Biochemist: The target is an Arm DNA-binding domain-containing protein from Bacteroidota, possibly just one domain of it, and the binder is a nanobody.

Target: MMKSNQTLAILFWHRKSRVNKNGYAPIICRITIDGLEDEFWTAKKVHIDEWDIEDKRAVKGKDFKTVDSALDTIRVNLDAYFLVLRTQY

Starting nanobody: QVQLQESGGGLVQPGGSLRLSCAASGSSISRFNVGWYRQDPGKGRELVALILGFNIAEYAGSVKGRFTISRDNAKNTVYLEMSSLKPEDTAVYYCNASLLPEDGGPVEFWGQGTQVTVSS

A model of the two together, with the target as the first chain:
């Protein structure tokens, strides 16, 4: 079966329903390929006050640049992986 | 309920190569984030390499380009291929598997560690 119109959407979101006692919550990566979703934990936690919901990135705190760099790396890798998968179908 | 067993450590000359293995038992770690950490005596554990979902890998700057993390789900095993080894890579290497359940906080498991020594 060929997938001629396969699309990839990537969303980083802050799962605030799982905030810990120190105010940190995990950052989740959601991937949508042709309407099918999967998620994985980025292994990053960000304080609820230090995540920008509109820009979907860390914006404060000691480690925000490191977190944002990791998220950018994930996006680049997913884009590359998706491109490879399209060429093999 | 997940048990991790590291192997593949040992003594190697500078410039040499080793492959570490982290074999899991009890449950599949295919959905886990799996990382290699290393520790010198008297210091905290330092992340060396981490493999996430979709085989996305992160590396510490000091090992980037020399180490490769990979996952073999059929063997329930994660590997760390180490090349161009330096004396400063000498440490105990620990495997860590972590998962964020949908309805709870993160769970994680550690192995007992394997010694890597890079020396003439």
């Amino acid at each position: 079966m060929m997938k001629s119109n396969q699309t990839l959407a990537i969303l980083f979101w802050h799962r605030k329903s799982r905030v810990n006692k120190n105010g940190y919550a995990p950052i989740i990566c959601r991937i949508t390929i042709d309407g099918l979703e999967d998620e994985f934990w980025t292994a990053k936690k960000v304080h609820i006050d230090e995540w920008d919901i509109e820009d979907k990135r860390a914006v404060k705190g000691k480690d925000f640049k490191t977190v944002d760099s990791a998220l950018d790396t994930i996006r680049v890798n997913l884009d590359a992986y998706f491109l490879v998968l399209r060429t093999q179908y | 309920q997940v048990q991790l067993q590291e192997s593949g450590g040992g003594l190697v000359q500078p410039g040499g190569s080793l492959r570490l293995s982290c074999a899991a038992s009890g449950s599949s770690i295919s959905r886990f984030n799996v990382g290699w950490y290393r520790q010198d005596p008297g210091k905290g554990r330092e992340l060396v390499a981490l493999i996430l979902g979709f085989n996305i890998a992160e590396y510490a700057g000091s090992v980037k380009g020399r180490f490769t993390i990979s996952r073999d789900n059929a063997k329930n095993t994660v590997y760390l291929e180490m090349s161009s080894l330096k004396p400063e890579d000498t440490a105990v290497y620990y495997c860590n598997a972590s998962l964020l359940p949908e309805d709870g906080g993160p769970v994680e498991f550690w192995g007992q560690g394997t010694q890597v020594t890079v020396s003439s």

What does the site look like?

Structural biologist: Target strands present F40 and W41 beside acidic D38 and E39, a helix supplies I74 and L78, and a loop carries R18. Numbering is sequential along each chain, not an antibody scheme. All structures and effects on binding here are computed, not measured.

Biochemist: Do the nanobody mutations R31I and P101F improve or spoil binding?

Structural biologist: They are predicted to spoil it badly, leaving no reliable pose. In CDR1, R31 forms a salt bridge with target D38 and a hydrogen bond to the target's E39 backbone. Isoleucine can do neither, though replacing CDR3's P101, which grazes target R15, may also hurt.

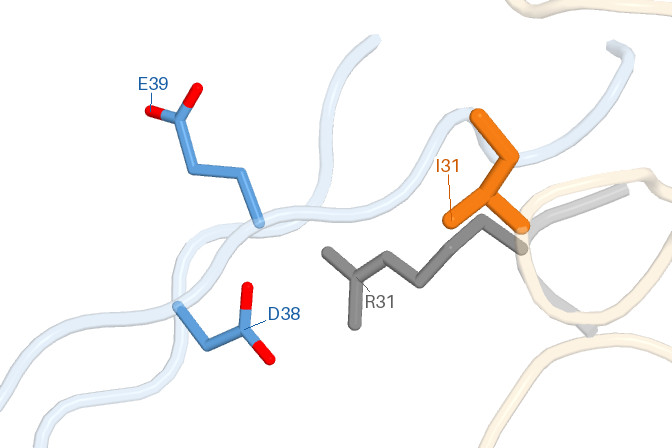
R31I on the parent's pose near target D38 and E39, with the old side chain gray, the new orange and target residues blue. Here and below, any dashes link polar atoms that lie close in one sampled model; the description keeps to bonds found in a majority of the models.

Biochemist: Gain, loss or no change from G53A with D103S?

Structural biologist: No predicted change. In CDR2, alanine settles against target F40, but binder I56 loses that contact. CDR3 position 103 only brushes target R18 either way.

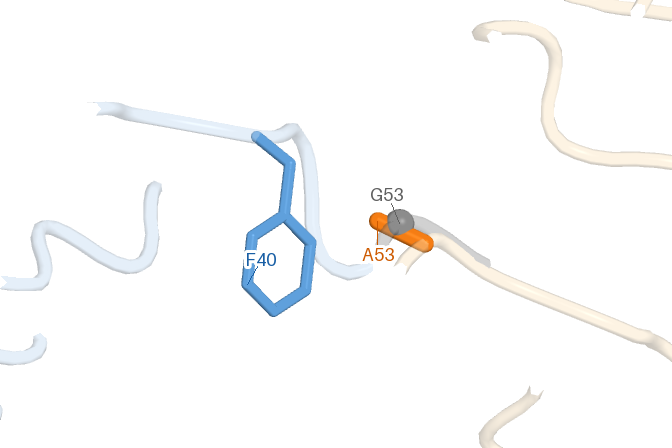
G53A beside target F40.

Biochemist: Does the N33Y, P106F mutant bind more tightly than the parent?

Structural biologist: No, predicted binding is far weaker, with no dependable pose. Binder N33 hydrogen-bonds to the backbone of target W41, and binder P106 rests against that tryptophan. Aromatic replacements may be too bulky.

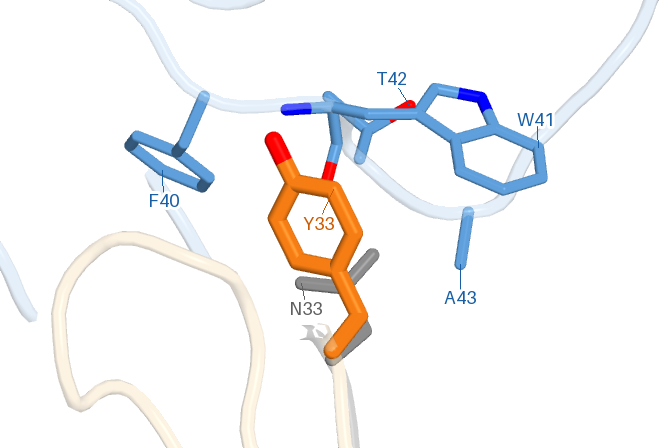
N33Y on the parent's pose, with target F40 through A43.

Biochemist: Do R31M and L99R help or harm?

Structural biologist: They harm modelled binding. Methionine gives up R31's bonds to target D38 and E39, while the new CDR3 arginine merely skims target W41, apparently too little compensation.

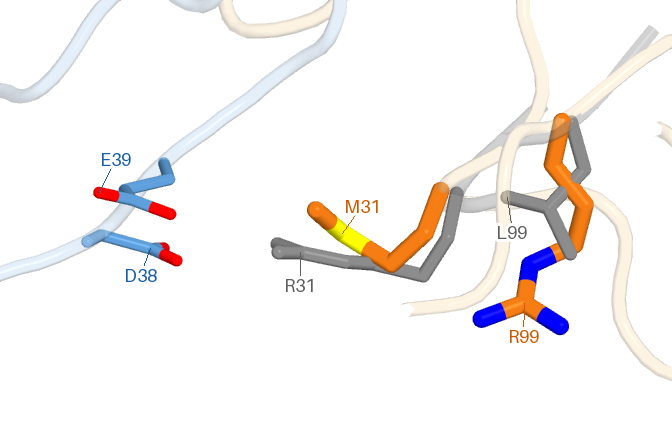
R31M and L99R, with target D38 and E39.

Biochemist: Gain, loss or no change from N33L with L100I?

Structural biologist: A large predicted loss, without a trustworthy pose. Leucine cannot make N33's hydrogen bond, and isoleucine's branching may disturb L100's fit against target P26 and W41. Either could be responsible.

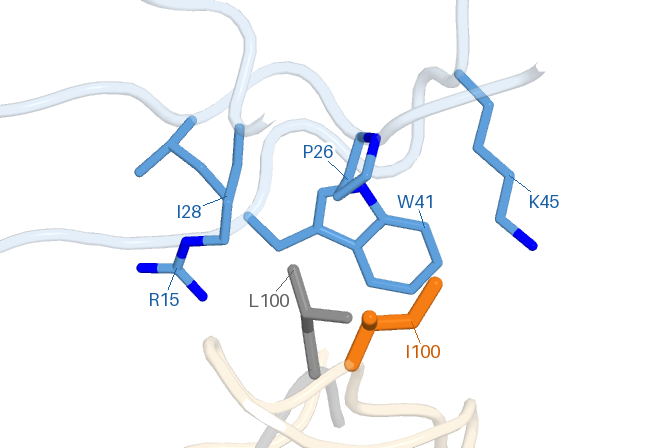
L100I on the parent's pose, near target P26 and W41.

Biochemist: Is the L52T, E58P mutant a tighter binder?

Structural biologist: No, it is expected to be much weaker, and its placement is uncertain. In CDR2, L52 nestles against target F40, T42 and I74, while E58 pairs with target K44. Threonine offers less hydrophobic surface, and proline removes the charge.

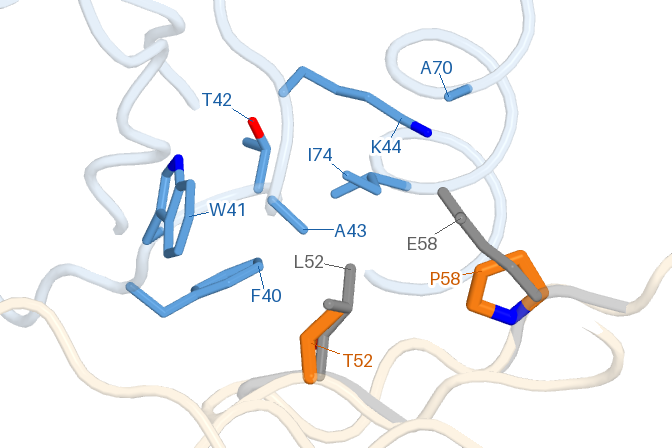
L52T and E58P on the parent's pose, near target F40, T42, K44 and I74.

Biochemist: Do G104D and P106D improve or spoil binding?

Structural biologist: Seemingly neither, in the prediction. In CDR3, D106 trades packing against target W41 for salt bridges with target R18 and K45. A backbone hydrogen bond to R18 also passes from binder E102 to D104, so the exchanges may cancel.

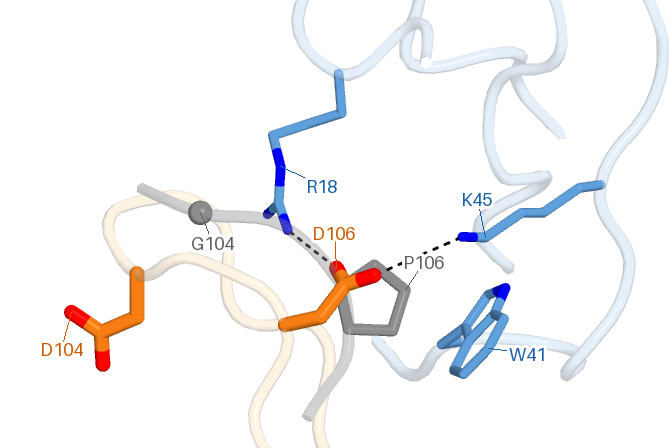
G104D and P106D, with target R18, W41 and K45.

Biochemist: Gain, loss or no change from G104Y with P106E?

Structural biologist: No computed change. Glutamate keeps the contact with target W41 and adds a salt bridge to target K45, while tyrosine, like glycine, hardly reaches target R18. An extra charge pair here seems to buy little.

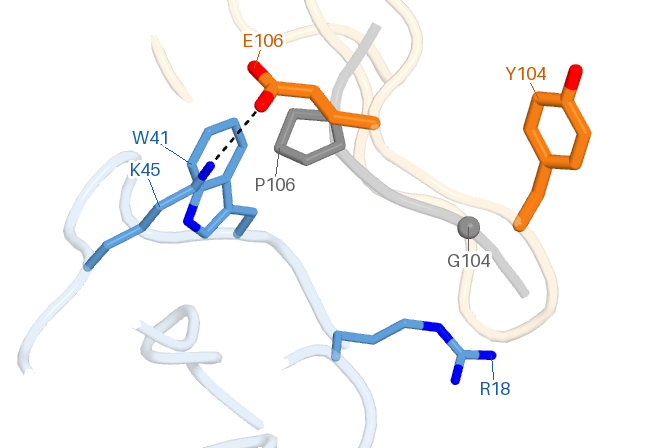
G104Y and P106E, with target R18, W41 and K45.

Biochemist: Does the I56V, L99F mutant bind more tightly?

Structural biologist: No, predicted binding is essentially unchanged. In CDR2, the smaller valine keeps target I74 and L78 but stops packing against F40 and N77. Binder A57 gains a backbone hydrogen bond to N77, and the phenylalanine only grazes target W41.

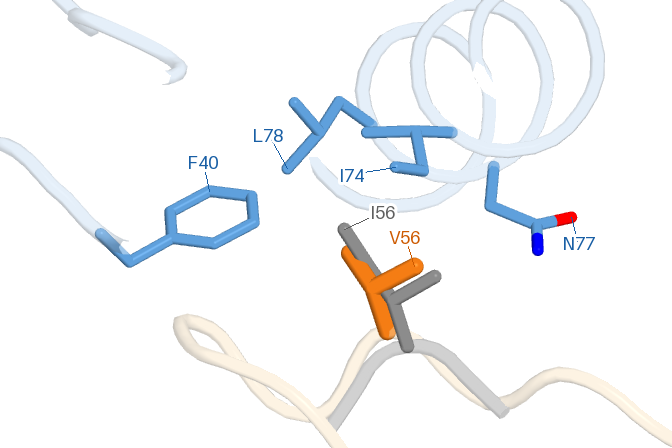
I56V, with target F40, I74, N77 and L78.

Biochemist: Do N33M and E58K help or harm?

Structural biologist: They harm predicted binding severely, and no convincing pose emerges. Methionine cannot replace N33's hydrogen bond, and lysine would face target K44 with a like charge. The starting nanobody remains the parent.

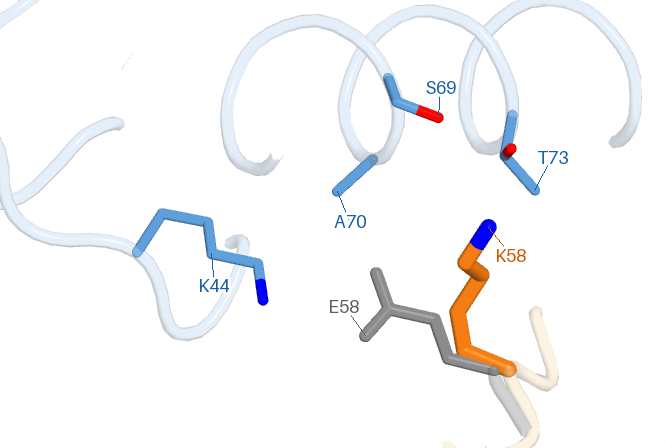
E58K on the parent's pose, near target K44 and T73.

Biochemist: Gain, loss or no change from F54Y with E102R?

Structural biologist: A predicted gain, making this the parent. In CDR2, tyrosine preserves the packing against target I31, F40 and L78, reaches Y81 and hydrogen-bonds to D38. In CDR3, arginine keeps the backbone bond to target R18 and pairs with target E39, although it approaches the target's positive R15. Binder P106 loses target W41. Either mutation could supply the benefit.

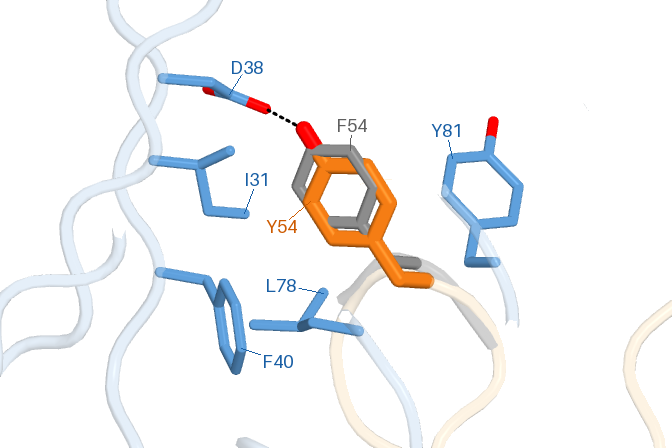
F54Y, with target I31, D38, F40, L78 and Y81.

Biochemist: Does the Y54L, I56V mutant bind more tightly than this parent?

Structural biologist: No, modelled binding is about the same. Leucine loses target D38 and Y81, but keeps I31, F40 and L78 and adds C29. Valine holds target I74 and N77. Hydrophobic filling at 54 may matter more than the hydroxyl.

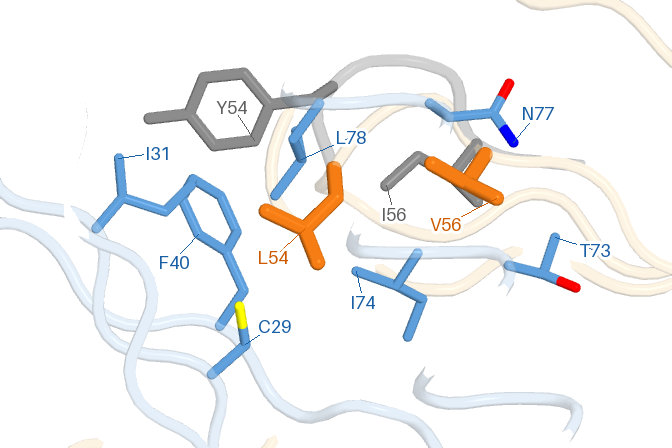
Y54L and I56V, with target C29, I31, F40, I74, N77 and L78.

Biochemist: Do L52W and Y54L improve or spoil binding?

Structural biologist: They are predicted to spoil it. Tryptophan adds target A70 and a bond to the target's T42 backbone, but L54 retains only target F40, and binder R31 loses both polar links. Since Y54L is tolerated alongside I56V, the bulky tryptophan may be displacing its neighbours.

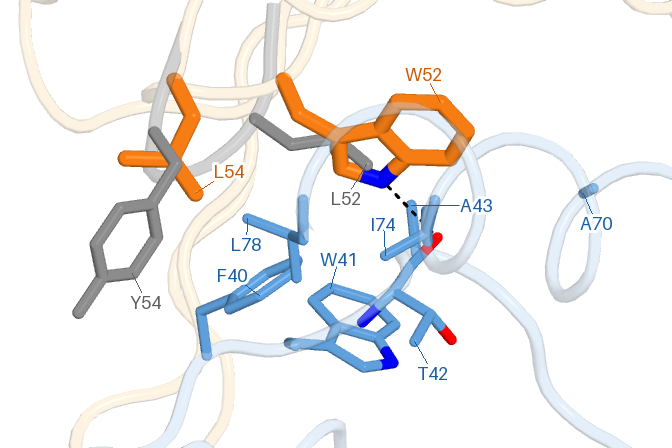
L52W and Y54L, with target F40, T42, A70 and I74.

Biochemist: Gain, loss or no change from N33D with S98R?

Structural biologist: A heavy computed loss, with no settled pose. Aspartate resembles asparagine in shape but cannot donate a hydrogen bond to the target's W41 backbone. Arginine might also crowd W41, which CDR3's S98 just brushes.

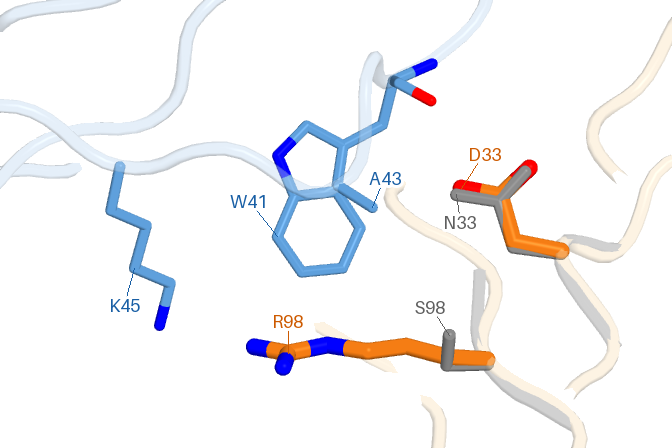
N33D and S98R on the parent's pose, with target W41, A43 and K45.

Biochemist: Is the I56L, E58S mutant a tighter binder?

Structural biologist: No, predicted binding is far weaker. Leucine keeps all of I56's partners, whereas serine loses the salt bridge to target K44, and binder L52 slips off target I74. That points toward E58S without isolating it.

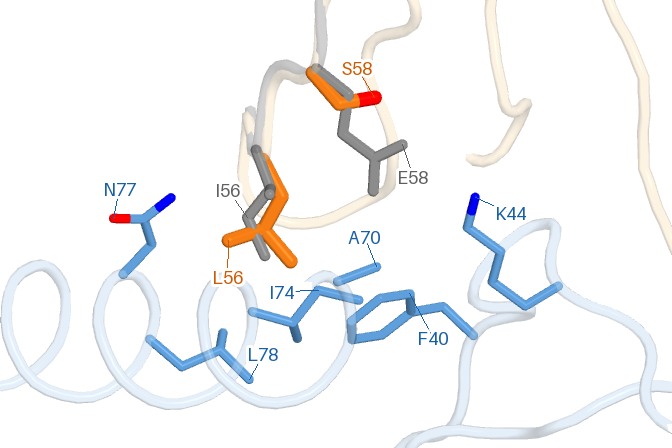
I56L and E58S, with target F40, K44, I74, N77 and L78.

Biochemist: Do L50Y and I56S help or harm?

Structural biologist: They greatly harm modelled binding. In CDR2, tyrosine makes fuller contact with target A43. Serine keeps target I74 and hydrogen-bonds to N77, but abandons F40 and L78, and binder R31 loses its bond to target E39. A polar contact seems a poor substitute for that hydrophobic packing.

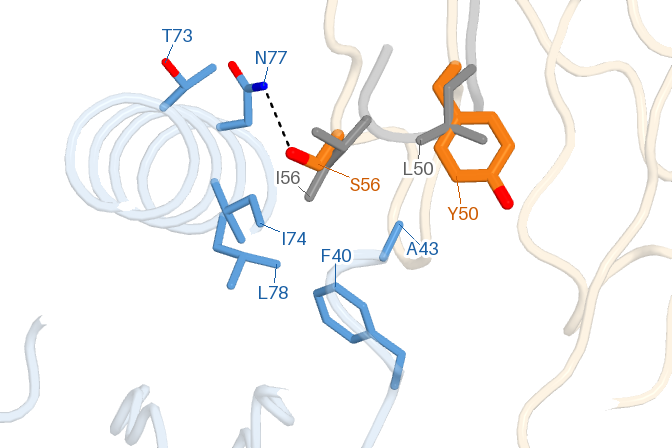
L50Y and I56S, with target F40, A43, I74, N77 and L78.

Biochemist: Gain, loss or no change from G53P with A57P?

Structural biologist: A predicted gain, and both carry forward. P53 presses against target F40, which glycine scarcely reaches, and P57 lightly meets target T73 and N77. Binder Y54 adds target F82, and binder P101 gains a backbone bond to target R18. G53A also reaches F40 without a gain in its mutant, so stiffening of CDR2 may contribute, though neither proline is assessed alone.

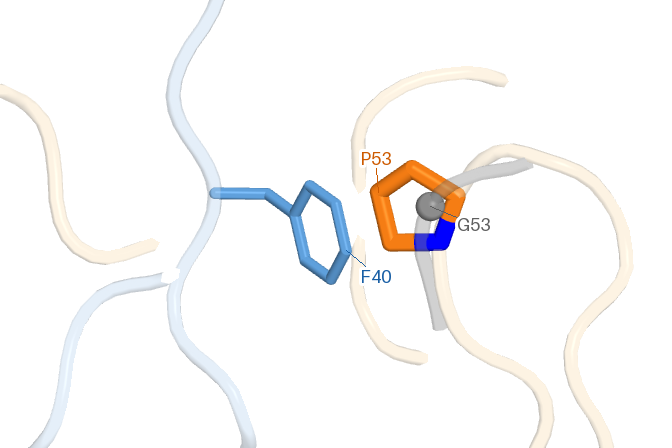
G53P beside target F40.

Biochemist: Does the L50D, Y54R mutant bind more tightly than that parent?

Structural biologist: No, it is expected to be far weaker. Aspartate pairs with target K44, but the pose shifts, arginine keeps none of Y54's contacts, and the binder loses R31's salt bridge and N33's hydrogen bond. The largely hydrophobic pocket around 54 probably disfavors a charge.

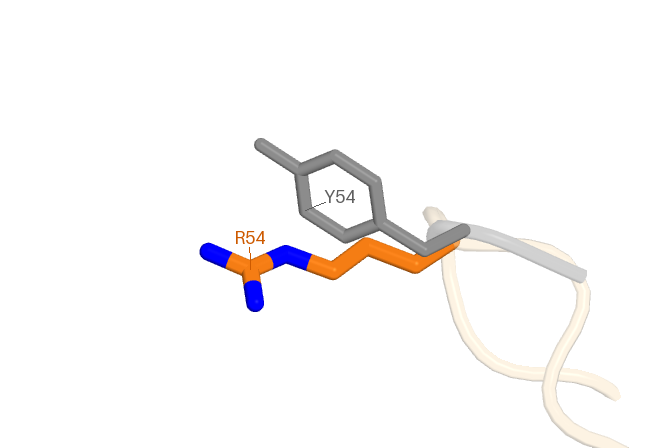
Y54R, with the parent laid onto the mutant's pose.

Biochemist: Do Y54N and D103Y improve or spoil binding?

Structural biologist: They spoil predicted binding badly, leaving the pose unresolved. Asparagine is probably too small and polar for Y54's pocket. Binder D103 only skims target R18, though a tyrosine there could contribute.

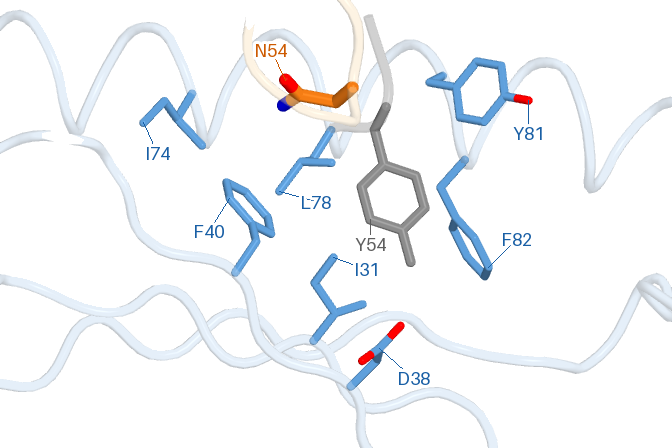
Y54N, with target I31, D38, F40, L78, Y81 and F82.

Biochemist: Which design comes out best?

Structural biologist: The one carrying G53P, F54Y, A57P and E102R. Its interface is confidently modelled, and its predicted binding is far better than the starting nanobody's.

Final nanobody: QVQLQESGGGLVQPGGSLRLSCAASGSSISRFNVGWYRQDPGKGRELVALILPYNIPEYAGSVKGRFTISRDNAKNTVYLEMSSLKPEDTAVYYCNASLLPRDGGPVEFWGQGTQVTVSS

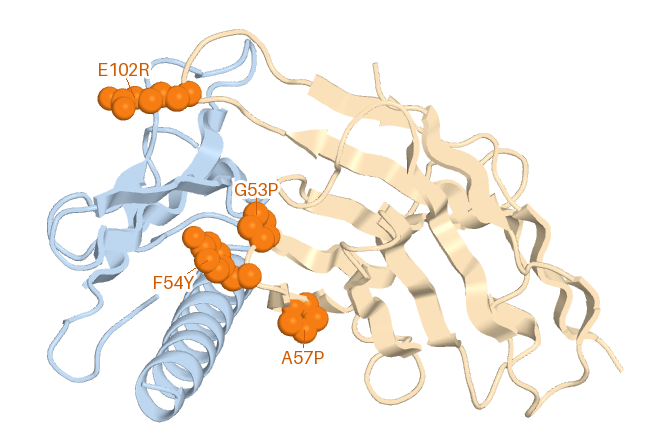
The final complex, with the target pale blue, the binder pale orange and the changed side chains as orange spheres.

Biochemist: So what does this target want from a binder?

Structural biologist: The predictions favor a hydrophobic CDR2 covering target F40 and the neighbouring helix: leucine at 52, tyrosine or another sizeable hydrophobe at 54, and isoleucine or valine at 56, supported by prolines at 53 and 57. Around it, they favor binder R31 pairing with target D38, binder N33 bonding to the target's W41 backbone, and binder E58 pairing with target K44. In CDR3, L100 lies against target R18, P26 and W41, backbone bonds hold R18, and positions 103, 104 and 106 accept some variation.

Because the mutations come in pairs, individual blame is inferred. Still, the predictions argue against replacing binder R31, N33 or E58, putting threonine or tryptophan at 52, or trading hydrophobic packing at 54 or 56 for a small polar or charged side chain.